# Side-chain swaps in a nanobody against adenosylmethionine decarboxylase

The starting design is a 113-residue nanobody modelled against two helices of an adenosylmethionine decarboxylase from Actinomycetota. Every structure and outcome here is a computer prediction, with no laboratory measurement behind it.

Target sequence: MRLYAMDAWVRRPAVLTDVGTLRTSMYAAAEAGGATVVGEEFFVFPNGAVTGVLVLAQSHLSIHTWPELSLANVDLLSYGELRGDVVLRVLEERLDVERMNVTCIERAVG

Starting nanobody: DVQLQASGGGSVQAGGSLRLSCVASQNIRSFDFVGWYRQVPGSQRERVALIVDDYIDYAGSVEGRFTISRDNAKNSIYLQMNNLKPEDSAVYYCRAFIRREYWGQGTQVTVSS

Residues are numbered sequentially along each chain, without an antibody numbering scheme.

On one target helix, the binder's Phe33 (CDR1) and Val52 (CDR2) rest against Ala28, Phe97 (CDR3) lies on Tyr27, and the backbone of Arg99 (CDR3) hydrogen-bonds to Arg23. The same helix presents Glu31, which forms salt bridges with the binder's Arg47 (framework) and Arg95 (CDR3) and touches its Phe33 and Leu50 (CDR2).

On the other helix, the target's Arg94 pairs with the binder's Asp32 (CDR1) and Asp53 (CDR2), while its Val86 and Val90 support the binder's Tyr55 (CDR2). Nearby, the binder's Asp57 pairs with target Arg83, and its Asp54 sits close to the like-charged target Glu93.

Each mutant is made from, and compared with, the best design so far, called the parent. Swaps always refer to the binder.

## D32E

Binder Asp32 holds target Arg94 through a salt bridge and a hydrogen bond from its own backbone. D32E keeps the charge and adds one methylene. The modelled interface deteriorates sharply, and the swap is dropped. The mutant has no reliable placement on the target, which suggests that the acid's reach matters as well as its charge.

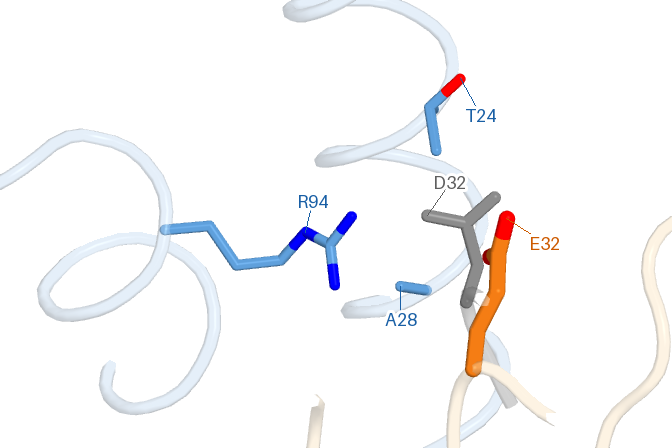
D32E near target Thr24, Ala28 and Arg94, with the old side chain gray, the new one orange and the target's residues blue. Each close-up shows one of several predicted models, with close polar atoms joined by dashes; the text follows the consensus of the predictions, so the two can differ.

## Y55T

Binder Tyr55 covers target Val86 and Val90, and Y55T replaces its ring with a short, branched alcohol. By the model, this mutant is far less likely to bind, so the parent stays. No dependable pose emerges. Threonine keeps a hydroxyl but probably cannot span the greasy patch formed by the valines.

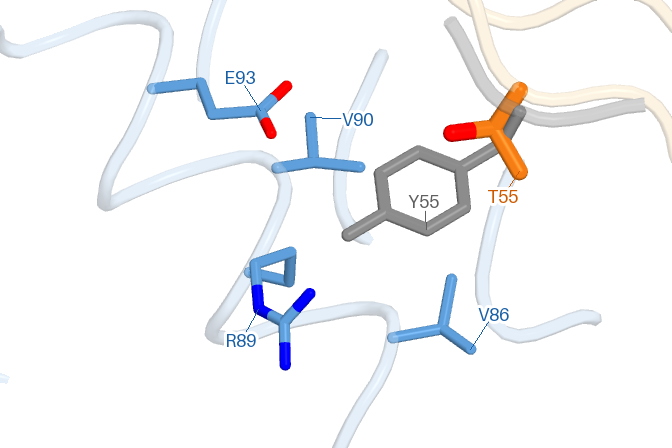
Y55T overlaid on the parent's pose, beside target Val86, Arg89, Val90 and Glu93.

## R95H

R95H puts histidine where binder Arg95 forms a salt bridge with target Glu31. The modelled interface deteriorates, and arginine is retained. The model cannot place the mutant with confidence. Histidine is shorter and mostly uncharged at neutral pH, so it is likely a poor substitute opposite a carboxylate.

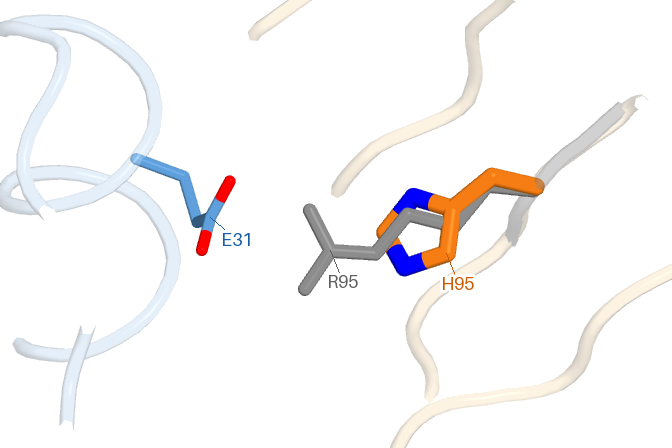
R95H overlaid on the parent's pose, facing target Glu31.

## D32H and F33Y

Two CDR1 neighbors change together: Asp32, which pairs with target Arg94, and Phe33, which lies against target Ala28 and Glu31. The mutant is much less likely to bind, by the model, and is set aside. Its position on the target is uncertain. Losing the negative charge or burying a new hydroxyl could each be costly, and their effects cannot be separated here.

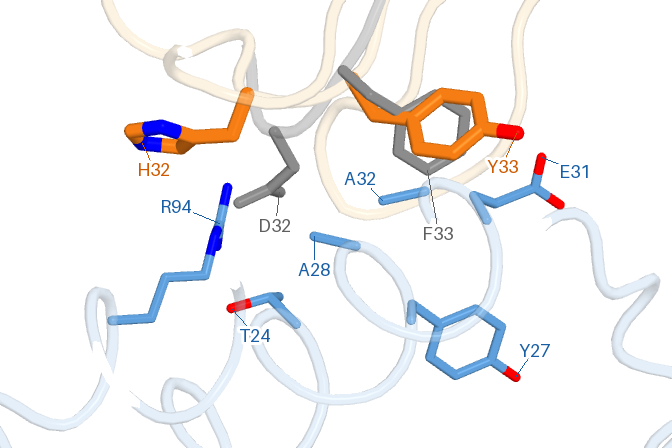
D32H and F33Y overlaid on the parent's pose, near target Tyr27, Ala28, Glu31 and Arg94.

## V52Y

Binder Val52 nestles against target Ala28 and Ala32, and V52Y brings in a large aromatic ring. A steep deterioration of the modelled interface follows, leaving the parent in place. The model finds no convincing arrangement. Alanines let a partner approach a helix closely, so there is probably little room for a ring.

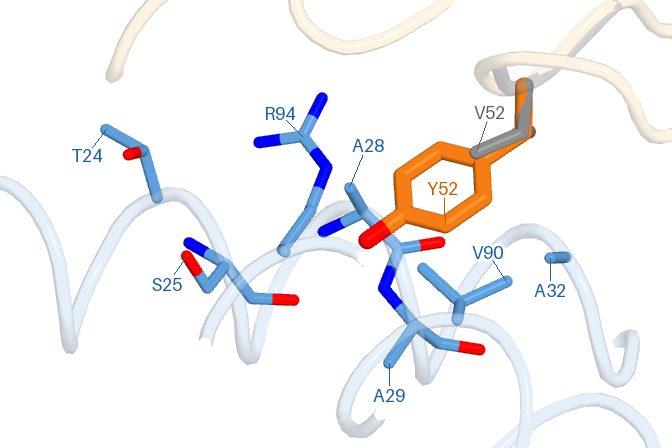
V52Y overlaid on the parent's pose, near target Ala28, Ala32, Val90 and Arg94.

## F33G and Y55T

These swaps remove two binder rings: Phe33 from target Ala28 and Glu31, and Tyr55 from target Val86 and Val90. The model rates binding as far less likely, and neither is kept. The docking is unresolved. Since Y55T alone already causes a large setback, this mutant says little about Phe33.

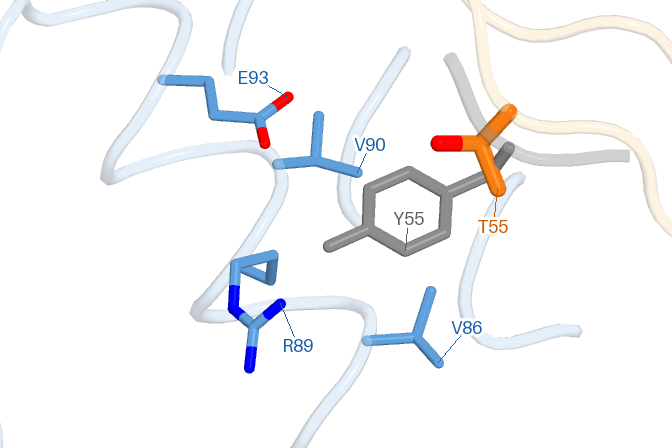
The Y55T swap overlaid on the parent's pose, beside target Val86, Arg89, Val90 and Glu93.

## Y55V

Y55V exchanges the binder tyrosine lying on target Val86 and Val90 for a small, purely nonpolar side chain. The modelled interface deteriorates, so tyrosine stays. Again there is no trustworthy pose. The setback is milder than with the similarly shaped threonine, hinting that nonpolar character helps but cannot replace the ring's breadth.

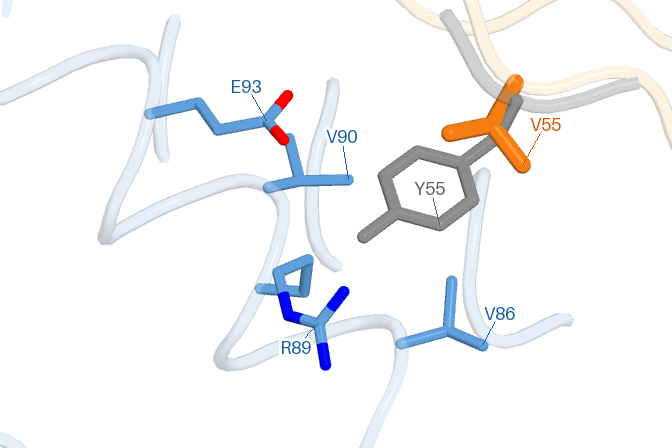
Y55V overlaid on the parent's pose, beside target Val86, Arg89, Val90 and Glu93.

## D57N

Binder Asp57, in CDR2, forms a salt bridge with target Arg83. D57N preserves its shape and removes its charge. By the model, the mutant is far more likely to bind, and it becomes the parent.

Asn57 only grazes target Glu31, Ala32 and Gly34. The salt bridge is gone, as is a hydrogen bond from binder Arg47 to the backbone of target Glu31, so the contacts do not explain the gain. Possibly a neutral amide is more comfortable than an acid near Glu31 and the carbonyls at the helix's end.

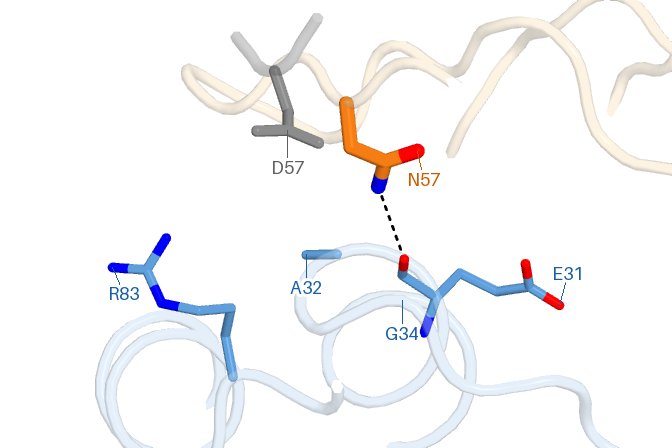
D57N with target Glu31, Ala32, Gly34 and Arg83.

## R99G

Binder Arg99 hydrogen-bonds to target Arg23 through its backbone, and R99G removes its side chain. The modelled interface improves, and the new parent carries both D57N and R99G. Gly99 makes the same backbone bond. The gain may come from removing a positive charge near the target's arginine, or from letting CDR3 bend more freely.

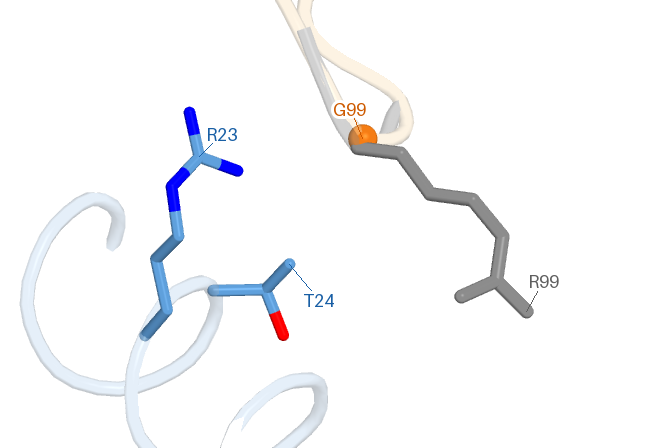
R99G beside target Arg23 and Thr24.

## R95I

R95I replaces the binder arginine paired with target Glu31 by a branched hydrocarbon. Binding becomes much less likely in the model, and the swap is discarded. The mutant has no well-defined pose. Isoleucine offers the glutamate neither charge nor hydrogen bonds, which may explain a larger setback than histidine caused in the earlier parent.

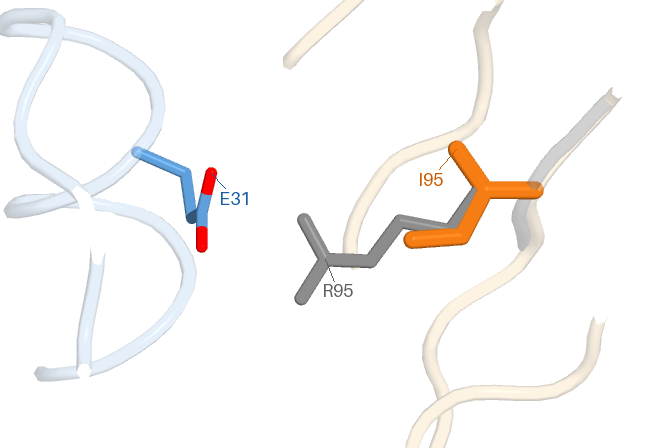
R95I overlaid on the parent's pose, facing target Glu31.

## D32E and F97W

Binder Asp32 now lies against target Arg94 as well as bonding to it, while binder Phe97 rests on target Tyr27. Both side chains grow in this mutant. The modelled interface deteriorates greatly, and the parent is unchanged. No reliable pose is found. D32E is a suspect given its earlier result, though the pair alone cannot settle the blame.

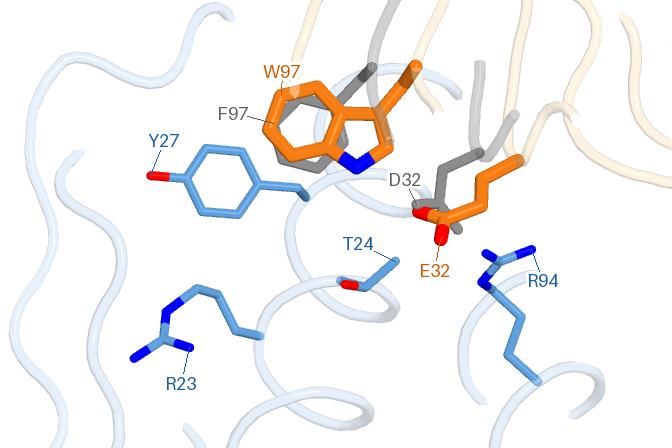
D32E and F97W with target Arg23, Thr24, Tyr27 and Arg94.

## F97W

Here the binder ring on target Tyr27 is enlarged by itself. By the model, the mutant is about as likely to bind as the parent, and it is not adopted. Trp97 touches both Tyr27 and Arg23 of the target, and binder Asp32 gains contact with target Thr24. The site seems to have room for an indole, although extra contact brings no clear benefit.

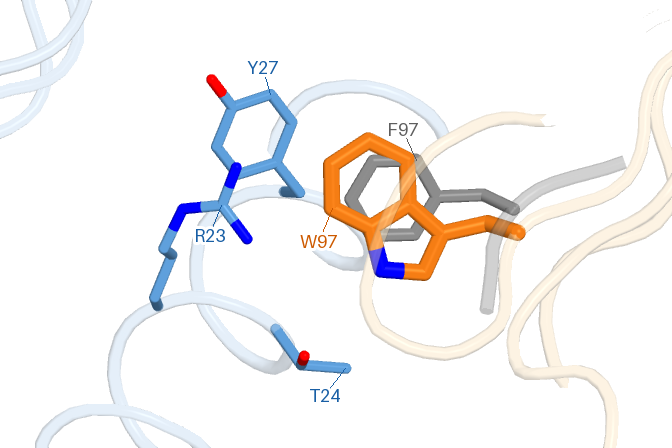
F97W beside target Arg23, Thr24 and Tyr27.

## L50A and Y55G

Both swaps shrink CDR2 side chains. Binder Leu50 touches target Glu31, and Tyr55 spreads over target Val86, Arg89 and Val90 in this parent. The modelled interface deteriorates severely, so the pair is dropped. The model cannot settle on a placement. Losing the tyrosine would fit the other results at position 55, but the part played by L50A is unknown.

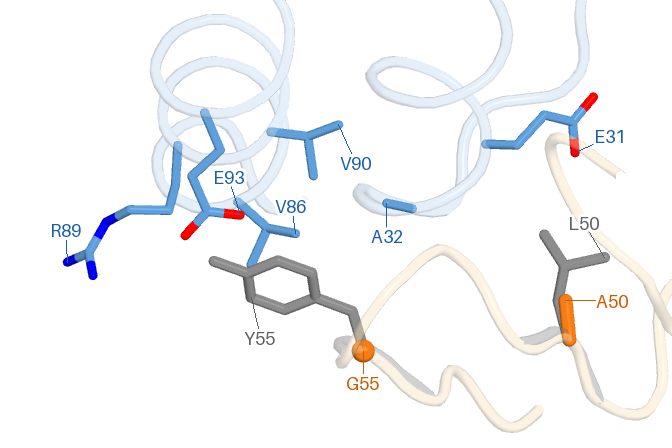
L50A and Y55G overlaid on the parent's pose, near target Glu31, Val86, Arg89 and Val90.

## F97D

F97D turns the binder ring on target Tyr27 into a small acid. The mutant is far less likely to bind, by the model, and is rejected. Asp97 makes no lasting target contact, even with Arg23 nearby. Binder Tyr55 gains a hydrogen bond to target Glu93, while binder Val52 loses contact with target Glu31. The likeliest cost is leaving Tyr27 without an aromatic partner.

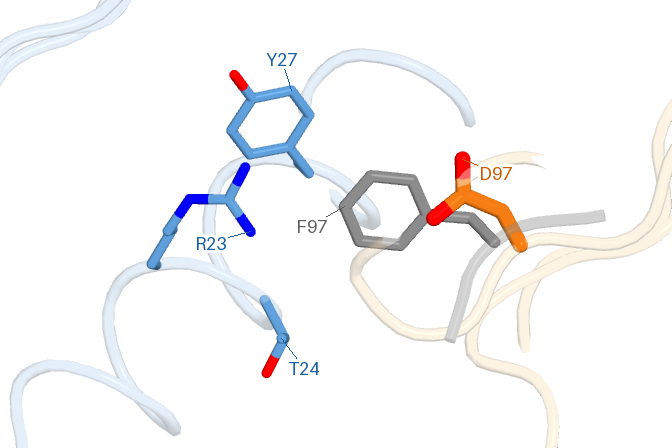
F97D near target Arg23, Thr24 and Tyr27.

## R95A and F97Y

In CDR3, R95A truncates the arginine paired with target Glu31, and F97Y adds a hydroxyl to the ring on target Tyr27. The modelled interface suffers a large deterioration, and the parent stands. The mutant's pose is uncertain. Losing the salt bridge fits the other swaps at position 95, but tyrosine at 97 cannot be judged separately.

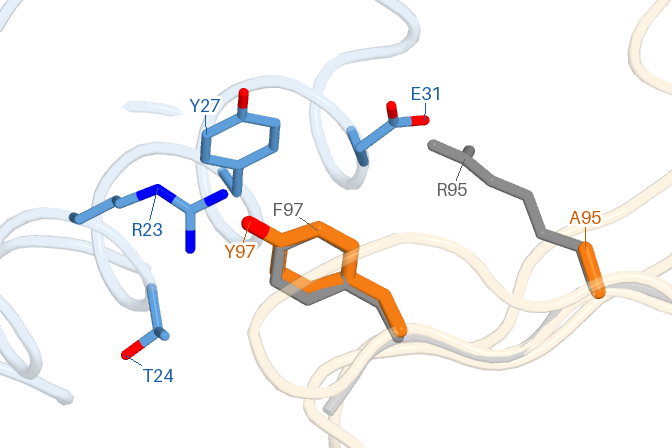
R95A and F97Y overlaid on the parent's pose, near target Arg23, Thr24, Tyr27 and Glu31.

## D32E with Asn57 and Gly99 in place

D32E is now the only swap on the current parent, whose Asp32 meets target Arg94 through packing, a salt bridge and a backbone hydrogen bond. The model finds the mutant less likely to bind, so aspartate remains.

This time the contacts can be read. Glu32 keeps the salt bridge and touches target Thr24, but loses the backbone bond and the packing against Arg94. The longer side chain probably preserves the charge pair at the expense of a close fit.

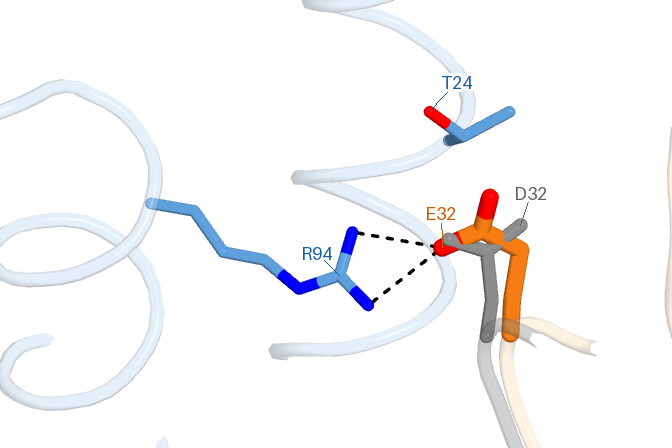
D32E with target Thr24 and Arg94.

## L50A and F97W

L50A trims the binder leucine against target Glu31, while F97W enlarges the ring on target Tyr27. The modelled interface improves, and both swaps pass into the new parent.

Ala50 still touches Glu31, which gains a hydrogen bond from binder framework Tyr37 and packing from binder Arg47. Trp97 lies against target Arg23, Thr24 and Tyr27 and hydrogen-bonds to Thr24. Binder Asp32 also reaches Thr24, while Gly99 loses its backbone bond to Arg23.

Because F97W alone made little difference on the same parent, the gain appears to need L50A, either by itself or in partnership. The smaller residue may let the framework close around Glu31.

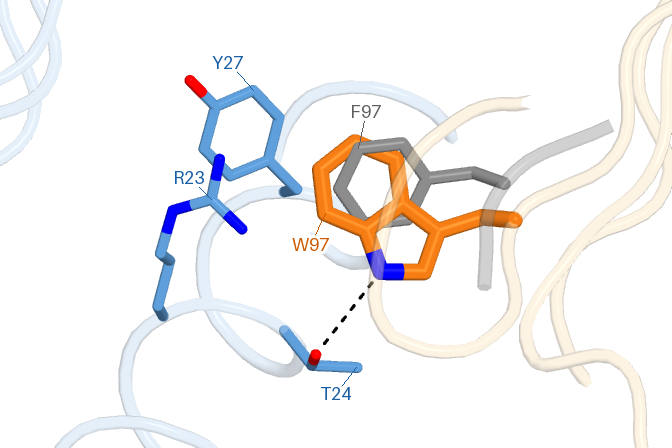
The F97W swap beside target Arg23, Thr24 and Tyr27.

## V52L

Binder Val52 fits against target Ala28, Glu31 and Ala32, and V52L lengthens it by one carbon. By the model, binding is far less likely, and valine is kept. No credible pose remains. Together with the tyrosine result, this suggests a tight space where even a modest nonpolar enlargement crowds the helix.

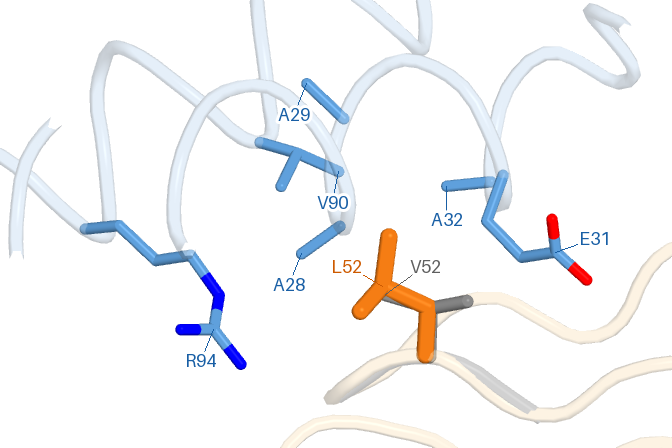
V52L overlaid on the parent's pose, near target Ala28, Glu31, Ala32 and Val90.

## The resulting design

The best design carries L50A, D57N, F97W and R99G. It has a confidently modelled interface and is predicted to be far more likely to bind than the start. In it, binder Asn57 hydrogen-bonds to the backbone of target Ala32, and binder Arg47 to that of target Gly34 and Ala35.

Final nanobody: DVQLQASGGGSVQAGGSLRLSCVASQNIRSFDFVGWYRQVPGSQRERVAAIVDDYINYAGSVEGRFTISRDNAKNSIYLQMNNLKPEDSAVYYCRAWIGREYWGQGTQVTVSS

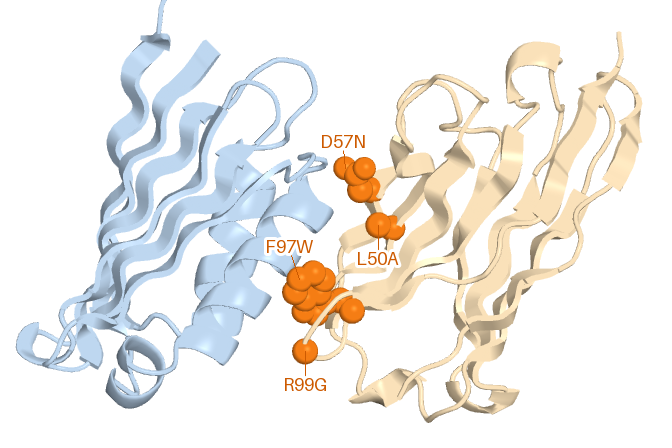
The whole final complex, with the target pale blue, the binder pale orange and the side chains that differ from the start as orange spheres.

## What this target wants from a binder

The predictions favor surrounding target Glu31 with positive charges and hydrogen-bond donors. Binder Arg95 is preferred to every replacement tried, with Arg47 and Tyr37 contributing contacts that no swap tests directly. Target Arg94 is best met by a short acid, aspartate, at binder position 32.

They also favor broad rings on two patches: tyrosine at binder position 55 over target Val86 and Val90, and tryptophan or phenylalanine at 97 against target Tyr27. Between these, target Ala28 and Ala32 suit a compact valine at 52, alongside binder Phe33, which is never varied alone. Alanine at 50 is favored in combination with Trp97. At the edges, neutral asparagine at 57 and glycine at 99 are preferred to the original charged residues.

By the model, the swaps to avoid are those that lengthen the acid at 32, enlarge 52, shrink the ring at 55, remove the charge at 95 or put an acid at 97.